# Recognizing a loop-rich surface of ribulose-phosphate 3-epimerase

A protein surface made of loops and the edges of helices poses a mixed chemical problem. Nonpolar side chains lie beside charged ones and exposed backbone, so a binder has to cover the greasy parts without stranding polar groups away from water. The site examined here, on ribulose-phosphate 3-epimerase from Planctomycetota, was of this kind, and its partner was an 89-residue minibinder that met it mainly with β-strands.

Target sequence: MVNRREQLTSGRPWIAPSMLKCDFGDLAGELAALEKATQTPLIHFDVMDAHFVPNLSYGAMLIESVRSRTDLPFEAHLMISEPARYLDDYIKAGCDIITFHIEAVPEPTELLQKIKSHGRMAGLALNPGTPVASIEPFLADCDLVLVMSVEPGFGGQQFMPVALEKIQAIREKLKPEQLLSVDGGIGLDTIAPCANSGADTFVCGSSIFNEADYPTAMDGLLTAISAGKR

Starting binder sequence: MKKVELEFFRAVVVYHPFDENKYYSVVAKETPEGTTFTVYDRKENPTDFKNAEELLKFLKENLLPDVKNLKVEKTGEGWYRLSYEYEER

Computed backbone of the complex, before any changes:
């Protein structure tokens, strides 16, 4: 039995494939292909409810259907308006990190503590327009902070440089063991600036799933982090 | 003429169309008296506006002087759309 907290805090940097971009007709095969990576990925599930964002994706049932197909760690990124209402579903689905948005729960303390009381890592996300001050009082209760570098729920967006300043400001306030994740437009040209600003977890979609070989794509992203270090 | 439409849940970043280093964060808050807005500069210094009209005047004067049809509208519970048009360089 792997201790997930130790695995997640000691295995950085994490490449986190956004499964939204995979072939859902063969989800188990997609996970098997990602599992061939030389460095273990953190599987990122984007959950959208058509209320918090203008799109609808999938829910806990899909995540639960593949939990037993892999030992890879799972993060549920809850872009939903009522994350507390559905928390138990994502616990049951076997999510190791459960991340919800400050914009959906402006007073997140109780929910962060409830996630941790189930033995899971608690994540708190903020959109590009949300000031760091909005989450600052709650950082001590977080295992992960997710900085959005695009507006959630819209396709085709490019990386927003505002995220770099937020990553830096948040990293300065976090303890070393807390994860700092970035999601939106992450690829070979944006991952190193994010890492240099303090991010250690990198949610990648098309930069993995548009490539012929997923392990090679993920190795390339990891190499870009190392090559861009200052 | 190019159109920009920013649909957002409570918070959005508005960029100058030609300078990615010039931007403001805009946060919408619903109150019993209507929607108010807070604009944050890059250092997170806040400026409060009591309504959309005051917000749009600020954005027009300080970020988007050459755009047309600048507007913001509520599109749902917590949802807004900020839009404008500009001439490509």
């Amino acid at each position: 039995m792997v201790n997930r907290r130790e695995q997640l805090t000691s295995g950085r940097p994490w490449i986190a494939p956004s499964m939204l971009k995979c072939d859902f007709g063969d989800l188990a095969g997609e996970l098997a292909a990602l599992e061939k990576a030389t460095q273990t990925p953190l599987i990122h599930f984007d959950v959208m409810d058509a209320h918090f964002v203008p799109n609808l994706s999938y829910g806990a049932m899909l995540i639960e259907s593949v939990r037993s197909r892999t030992d890879l760690p799972f993060e549920a990124h809850l872009m939903i308006s009522e994350p507390a209402r559905y928390l138990d579903d994502y616990i049951k689905a076997g999510c190791d990190i459960i991340t919800f948005h400050i914009e959906a729960v402006p007073e997140p303390t109780e929910l962060l503590q409830k996630i941790k009381s189930h033995g899971r890592m608690a994540g708190l996300a903020l959109n590009p327009g949300t000031p760091v001050a909005s989450i600052e009082p709650f950082l001590a209760d977080c295992d992960l902070v997710l900085v959005m570098s695009v507006e959630p729920g819209f396709g085709g967006q490019q990386f927003m440089p505002v995220a770099l300043e937020k990553i830096q400001a948040i990293r300065e306030k976090l303890k070393p063991e807390q994860l700092l994740s970035v999601d939106g437009g992450i690829g070979l040209d944006t991952i190193a600036p994010c890492a240099n600003s303090g991010a250690d977890t990198f949610v990648c979609g098309s930069s993995i799933f548009n490539e012929a070989d997923y392990p090679t794509a993920m190795d390339g992203l990891l190499t870009a982090i190392s090559a861009g270090k200052r | 003429m190019k159109k920009v439409e920013l649909e957002f849940f409570r918070a959005v970043v508005v960029y100058h169309p030609f300078d990615e280093n010039k931007y403001y964060s805009v946060v919408a808050k619903e109150t019993p008296e209507g929607t108010t807005f807070t604009v944050y500069d890059r250092k997170e210094n806040p400026t409060d506006f009591k309504n959309a009209e005051e917000l749009l005047k600020f954005l027009k004067e300080n970020l988007l002087p050459d755009v047309k049809n600048l507007k913001v509208e509520k599109t749902g519970e917590g949802w807004y759309r900020l839009s404008y048009e500009y001439e490509e360089r």

All structures and outcomes came from computational modelling and scoring of the interface, and none was confirmed by experiment. Each design made one or two swaps in the reference, meaning the best binder up to that point, and the swaps were carried forward only if the design ranked higher.

## The second strand and its surroundings

The first design combined E7V and V13A. On the binder's first strand, E7 only grazed target F154, while V13 on the second strand rested against target P128 and M160. The pair scored below the reference, and the binder could no longer be placed with confidence. Shortening valine to alanine may have removed useful nonpolar contact, although the effects of the two swaps could not be separated.

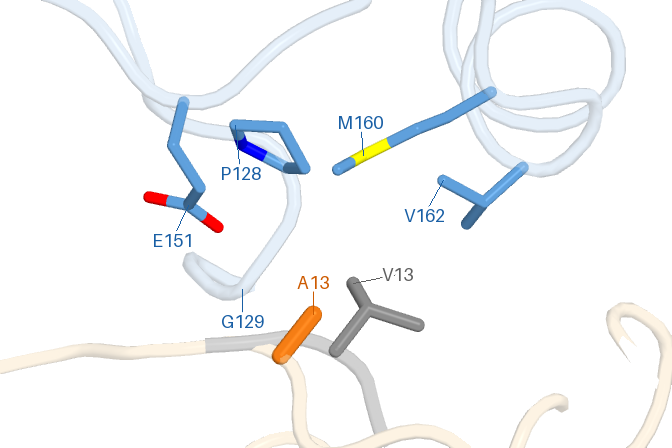
The V13A swap near target P128, G129 and M160, with the old side chain in gray, the new one in orange and target residues in blue. Dashes in these pictures mark polar contacts in a single prediction; the description keeps to bonds found in a majority of the models.

E7V was next paired with R42K, in a binder loop where the arginine formed a salt bridge with target E165. The ranking was essentially unchanged, and neither swap was kept. V7 now lay against target F154, whereas K42 scarcely reached E165. Better packing might have offset a lost charge pair, or both changes might have mattered little.

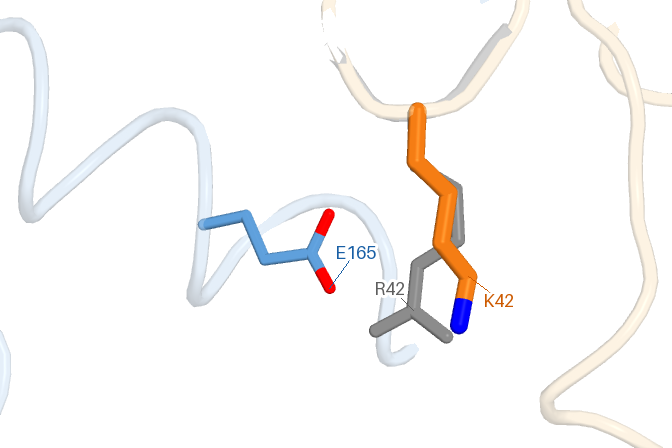
R42K on the binder, shown with target E165.

A11Y put an aromatic ring on the second strand, where the alanine methyl had lain against target G129 and T130. The predicted loss was large, and no reliable arrangement of the complex emerged. Glycine lets a partner come very close to its backbone, so there was probably too little room here for tyrosine.

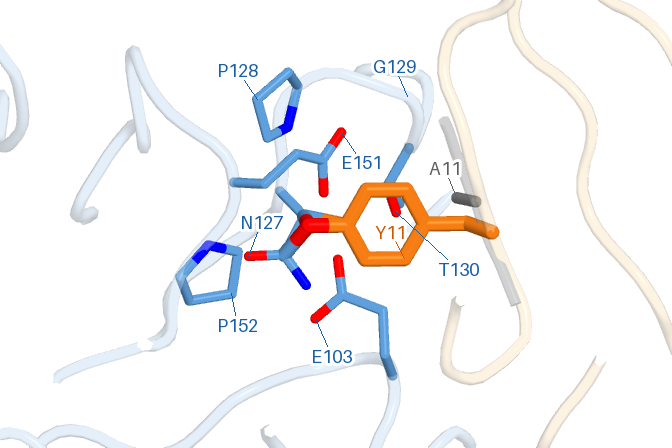
A11Y beside target residues N127 to T130, with E103, E151 and P152.

A11S added only a hydroxyl to that same methyl facing G129 and T130. The modelled interface improved, and this design became the reference. S11 preserved the contact with target G129 and made a hydrogen bond to T130. Serine was apparently small enough for the space while offering the target loop a polar partner.

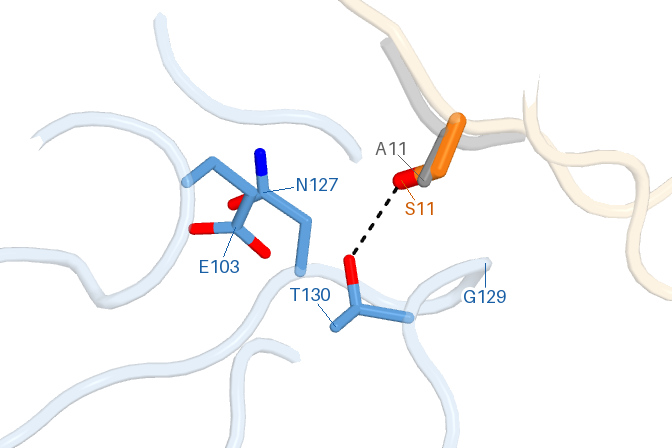
A11S with target E103, N127, G129 and T130.

Further along the strand, V13Y replaced the valine that touched target P128 and M160. This design ranked far lower than the reference, leaving the binder's placement uncertain. Proline and methionine often pair well with aromatic rings, which suggested that the difficulty lay in the size or shape of tyrosine.

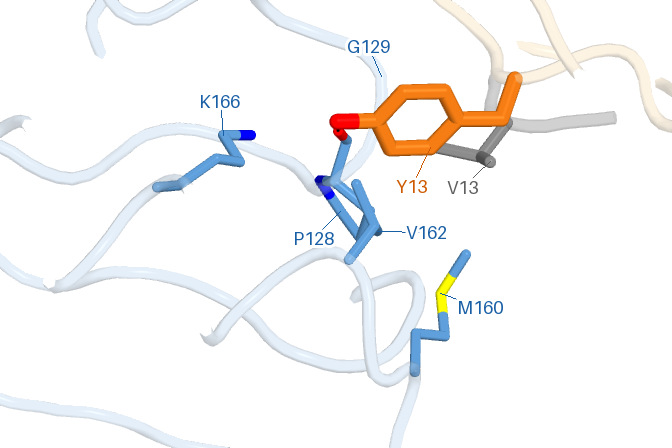
V13Y among target P128, G129, M160, V162 and K166.

V13E presented a carboxylate to the same proline and methionine. The result was a large predicted loss, again without a dependable model of the complex. A charge in this nonpolar patch would probably have given up water with little in return. Taken together, the variants at position 13 pointed to a need for a compact hydrophobic side chain.

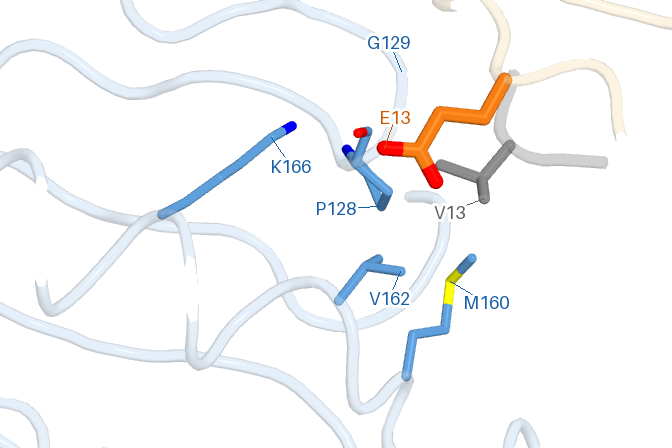
V13E among target P128, G129, M160, V162 and K166.

## Contacts around target F52 and P131

F9W enlarged a ring on the binder's first strand that leaned on target F52 and E103. The design scored below the reference. Tryptophan touched the same two residues, so the contacts did not explain the loss, although the broader indole may have fitted less comfortably.

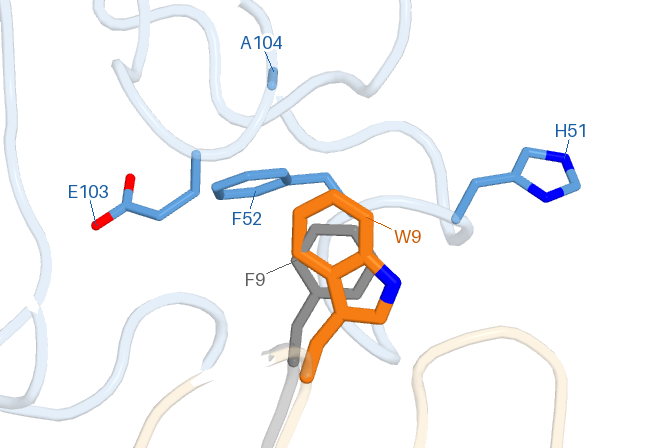
F9W alongside target H51, F52, E103 and A104.

On the fifth strand, E44I replaced a glutamate that lay against target P131 and V132 and formed hydrogen bonds to the backbone of V132 and A133. The modelled interface deteriorated sharply, and the binder had no trustworthy position. The carboxylate had probably satisfied exposed backbone NH groups at the start of a target helix, which a hydrocarbon side chain cannot do.

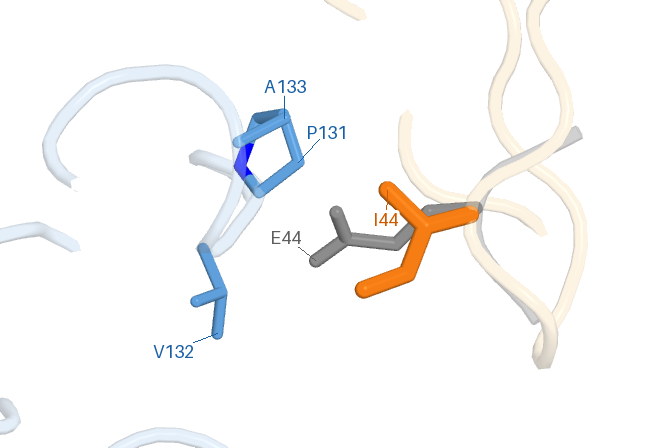
E44I next to target P131, V132 and A133.

E44W exchanged that same backbone-bonding glutamate for a large aromatic residue. It scored far below the reference. W44 touched target T130, P131, V162 and K166, and binder Y15 picked up a contact with target P161, but the hydrogen bonds to V132 and A133 were gone. Both swaps at position 44 thus suggested that nonpolar bulk was a poor substitute for a well-placed hydrogen-bond acceptor.

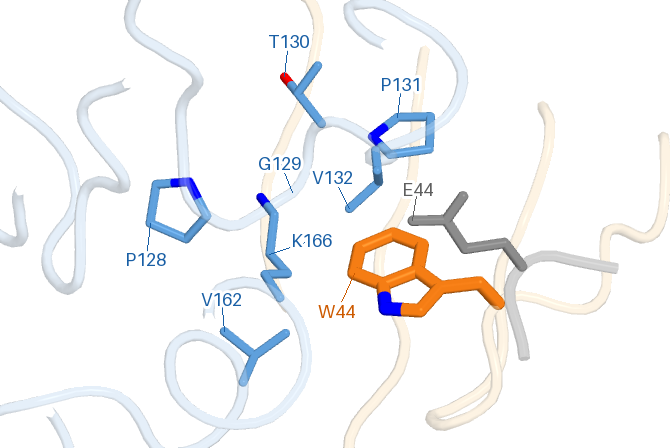
E44W with target residues including T130, P131, V132, V162 and K166.

F9Y and R10Q were made together. Binder F9 had touched target F52 and E103, while R10, in the adjoining loop, had donated a hydrogen bond to the backbone of E103. The pair brought a predicted gain, and both swaps joined S11 in the reference. Y9 stayed against F52, and Q10 kept the backbone bond while also resting on E103. Either the added hydroxyl or the shorter, neutral amide could have suited this partly polar surface; this design alone could not distinguish them.

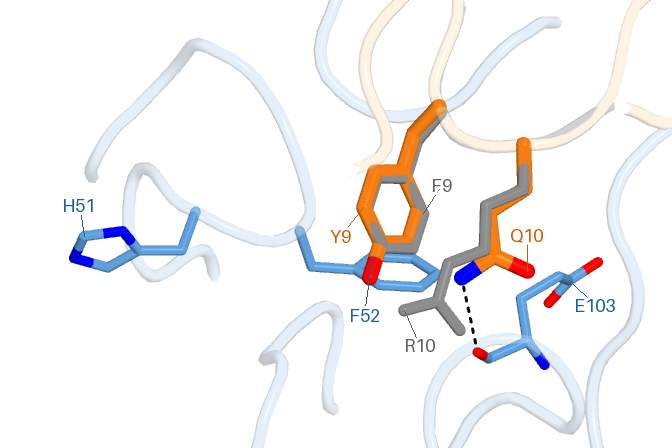
F9Y and R10Q facing target H51, F52 and E103.

## A binder loop and the fourth strand

F18Y added a hydroxyl to a binder loop residue that had no consistent contact with the target. The design scored about level with the reference and was not retained. Y18 likewise found no lasting partner, which probably explained the indifference.

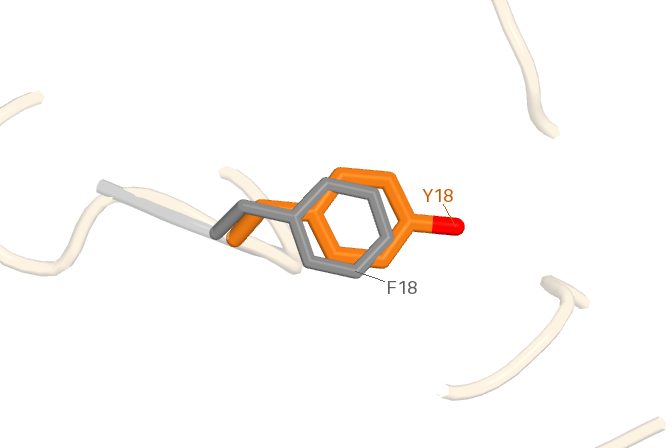
F18Y in the binder, with no target residue near enough to be drawn.

Y40V shortened a fourth-strand side chain that sat against target P131. The modelled interface held steady, and tyrosine remained in the reference. Valine still reached the proline, suggesting that a modest nonpolar surface was enough there and the ring was dispensable.

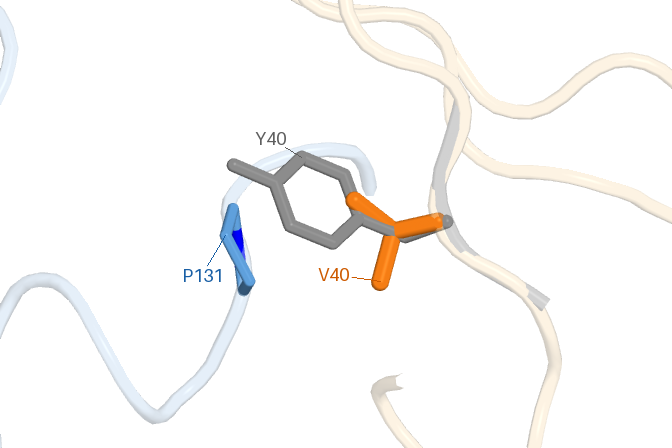
Y40V beside target P131.

## The target loops around H51 and G129

Another design joined E7V with W79N. Binder E7 still only brushed target F154, whereas W79, on the seventh strand, covered target F52, V53 and P54 and formed a hydrogen bond to the backbone of H51. The design ranked higher, and both swaps were carried forward.

N79 retained the bond to H51 without the tryptophan's packing, V7 settled against P54, and the backbone of binder V13 gained a hydrogen bond to target E151. Removing the bulky ring may have let the strands seat differently, with valine taking over some nonpolar contact. Neither swap was tested alone, so the gain belonged to the pair.

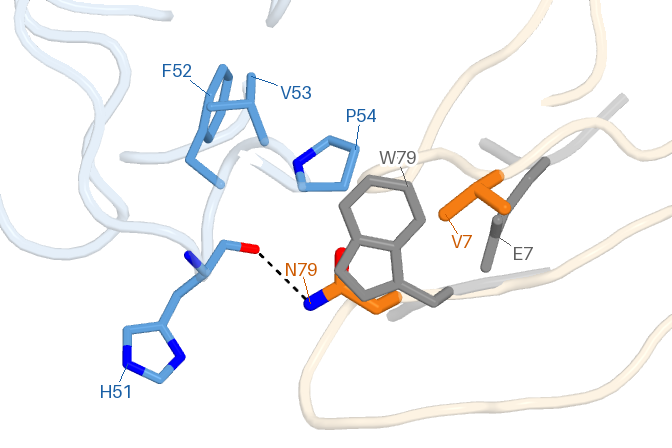
W79N and E7V with target H51, F52, V53 and P54.

S25E lengthened and charged a third-strand residue that had touched target G129. A predicted loss followed, even though E25 kept that contact and formed a salt bridge with target K166. The cost of crowding or dehydrating a carboxylate so near the loop may have exceeded the value of the new charge pair.

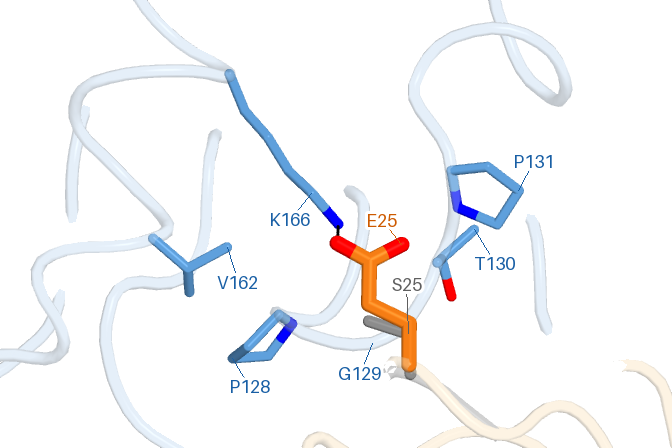
S25E near target P128 to P131, V162 and K166.

G78N gave a side chain to the binder loop position just before N79, where glycine had made no persistent contact with the target. This design scored above the reference and replaced it. N78 made no persistent contact either, so direct interactions did not account for the gain. An effect on the shape of the binder's own loop was one possibility.

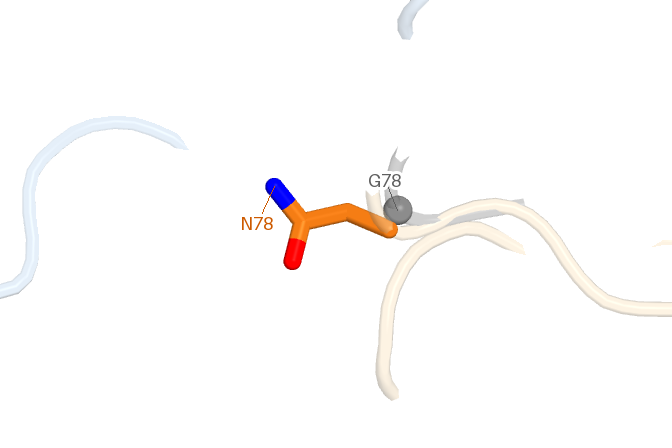
G78N in the binder, with no target residue within drawing distance.

## The positions facing target M160 and E103

Y15K replaced a second-strand ring that rested on target M160. There was no appreciable predicted gain or loss, and the swap was dropped. K15 also touched M160, probably because the methylene chain of lysine could supply a comparable nonpolar surface.

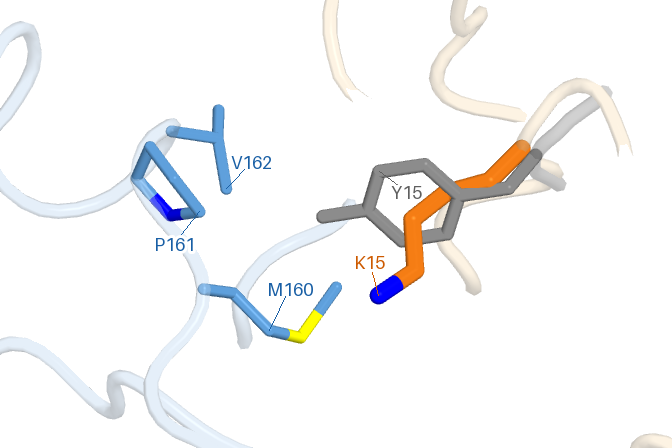
Y15K with target M160, P161 and V162.

Q10R restored the binder's original arginine in place of the glutamine that lay against target E103 and bonded to its backbone. The design ranked about the same, so Q10 stayed. R10 made only glancing contact with target E103 and P106. This tolerance suggested that F9Y had contributed more to the earlier paired gain, although other parts of the binder had changed in the meantime.

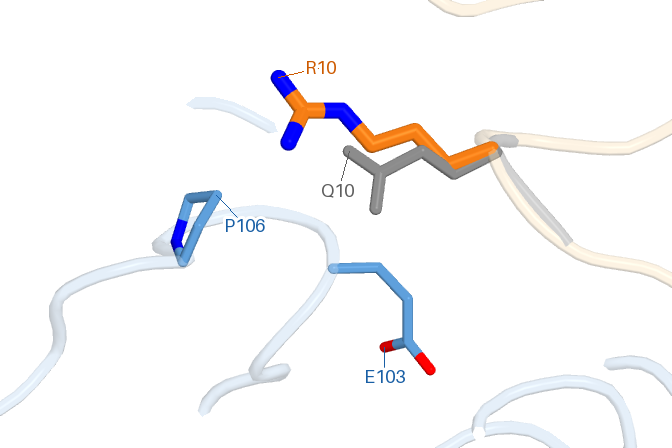
Q10R near target E103 and P106.

## The whole interface

The best design carried E7V, F9Y, R10Q, A11S, G78N and W79N. It ranked far higher than the starting binder, and its interface was predicted with confidence.

Final binder sequence: MKKVELVFYQSVVVYHPFDENKYYSVVAKETPEGTTFTVYDRKENPTDFKNAEELLKFLKENLLPDVKNLKVEKTGENNYRLSYEYEER

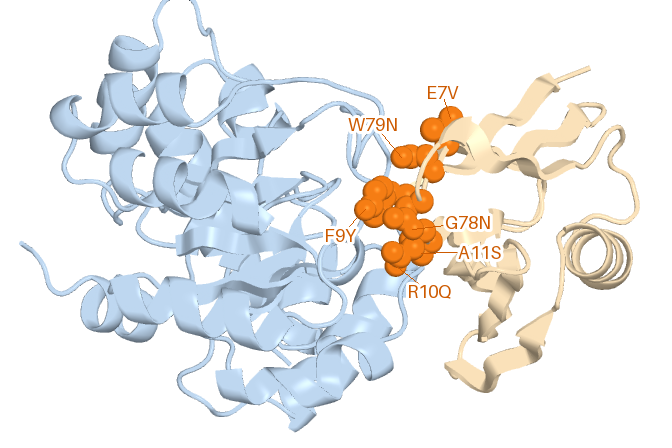
The final complex, with the target in pale blue, the binder in pale orange and the side chains that differ from the start as orange spheres.

The predictions favored a close fit along target residues P128 to A133, carried chiefly by three binder positions. Position 11 did best with a small hydroxyl side chain that could bond to target T130. Position 13 called for a compact hydrophobe, valine, against target P128 and M160. Position 44 favored glutamate, apparently as an acceptor for the target backbone at V132.

Around target H51 to P54, the preferred binder combination was tyrosine at 9, valine at 7 and a backbone-bonding asparagine at 79, although each arrived in a paired swap. Asparagine at 78 helped without a steady contact of its own. Binder positions 10, 15, 18 and 40 tolerated the alternatives tried.

The modelling argued against large rings at binder positions 11, 13 and 44, tryptophan at 9, glutamate at 13 or 25, and a purely nonpolar side chain at 44. Neither wider contact nor an extra salt bridge guaranteed a predicted gain. On this surface, the predictions favored side chains that fitted the available space and supplied hydrogen bonds where the target exposed polar groups.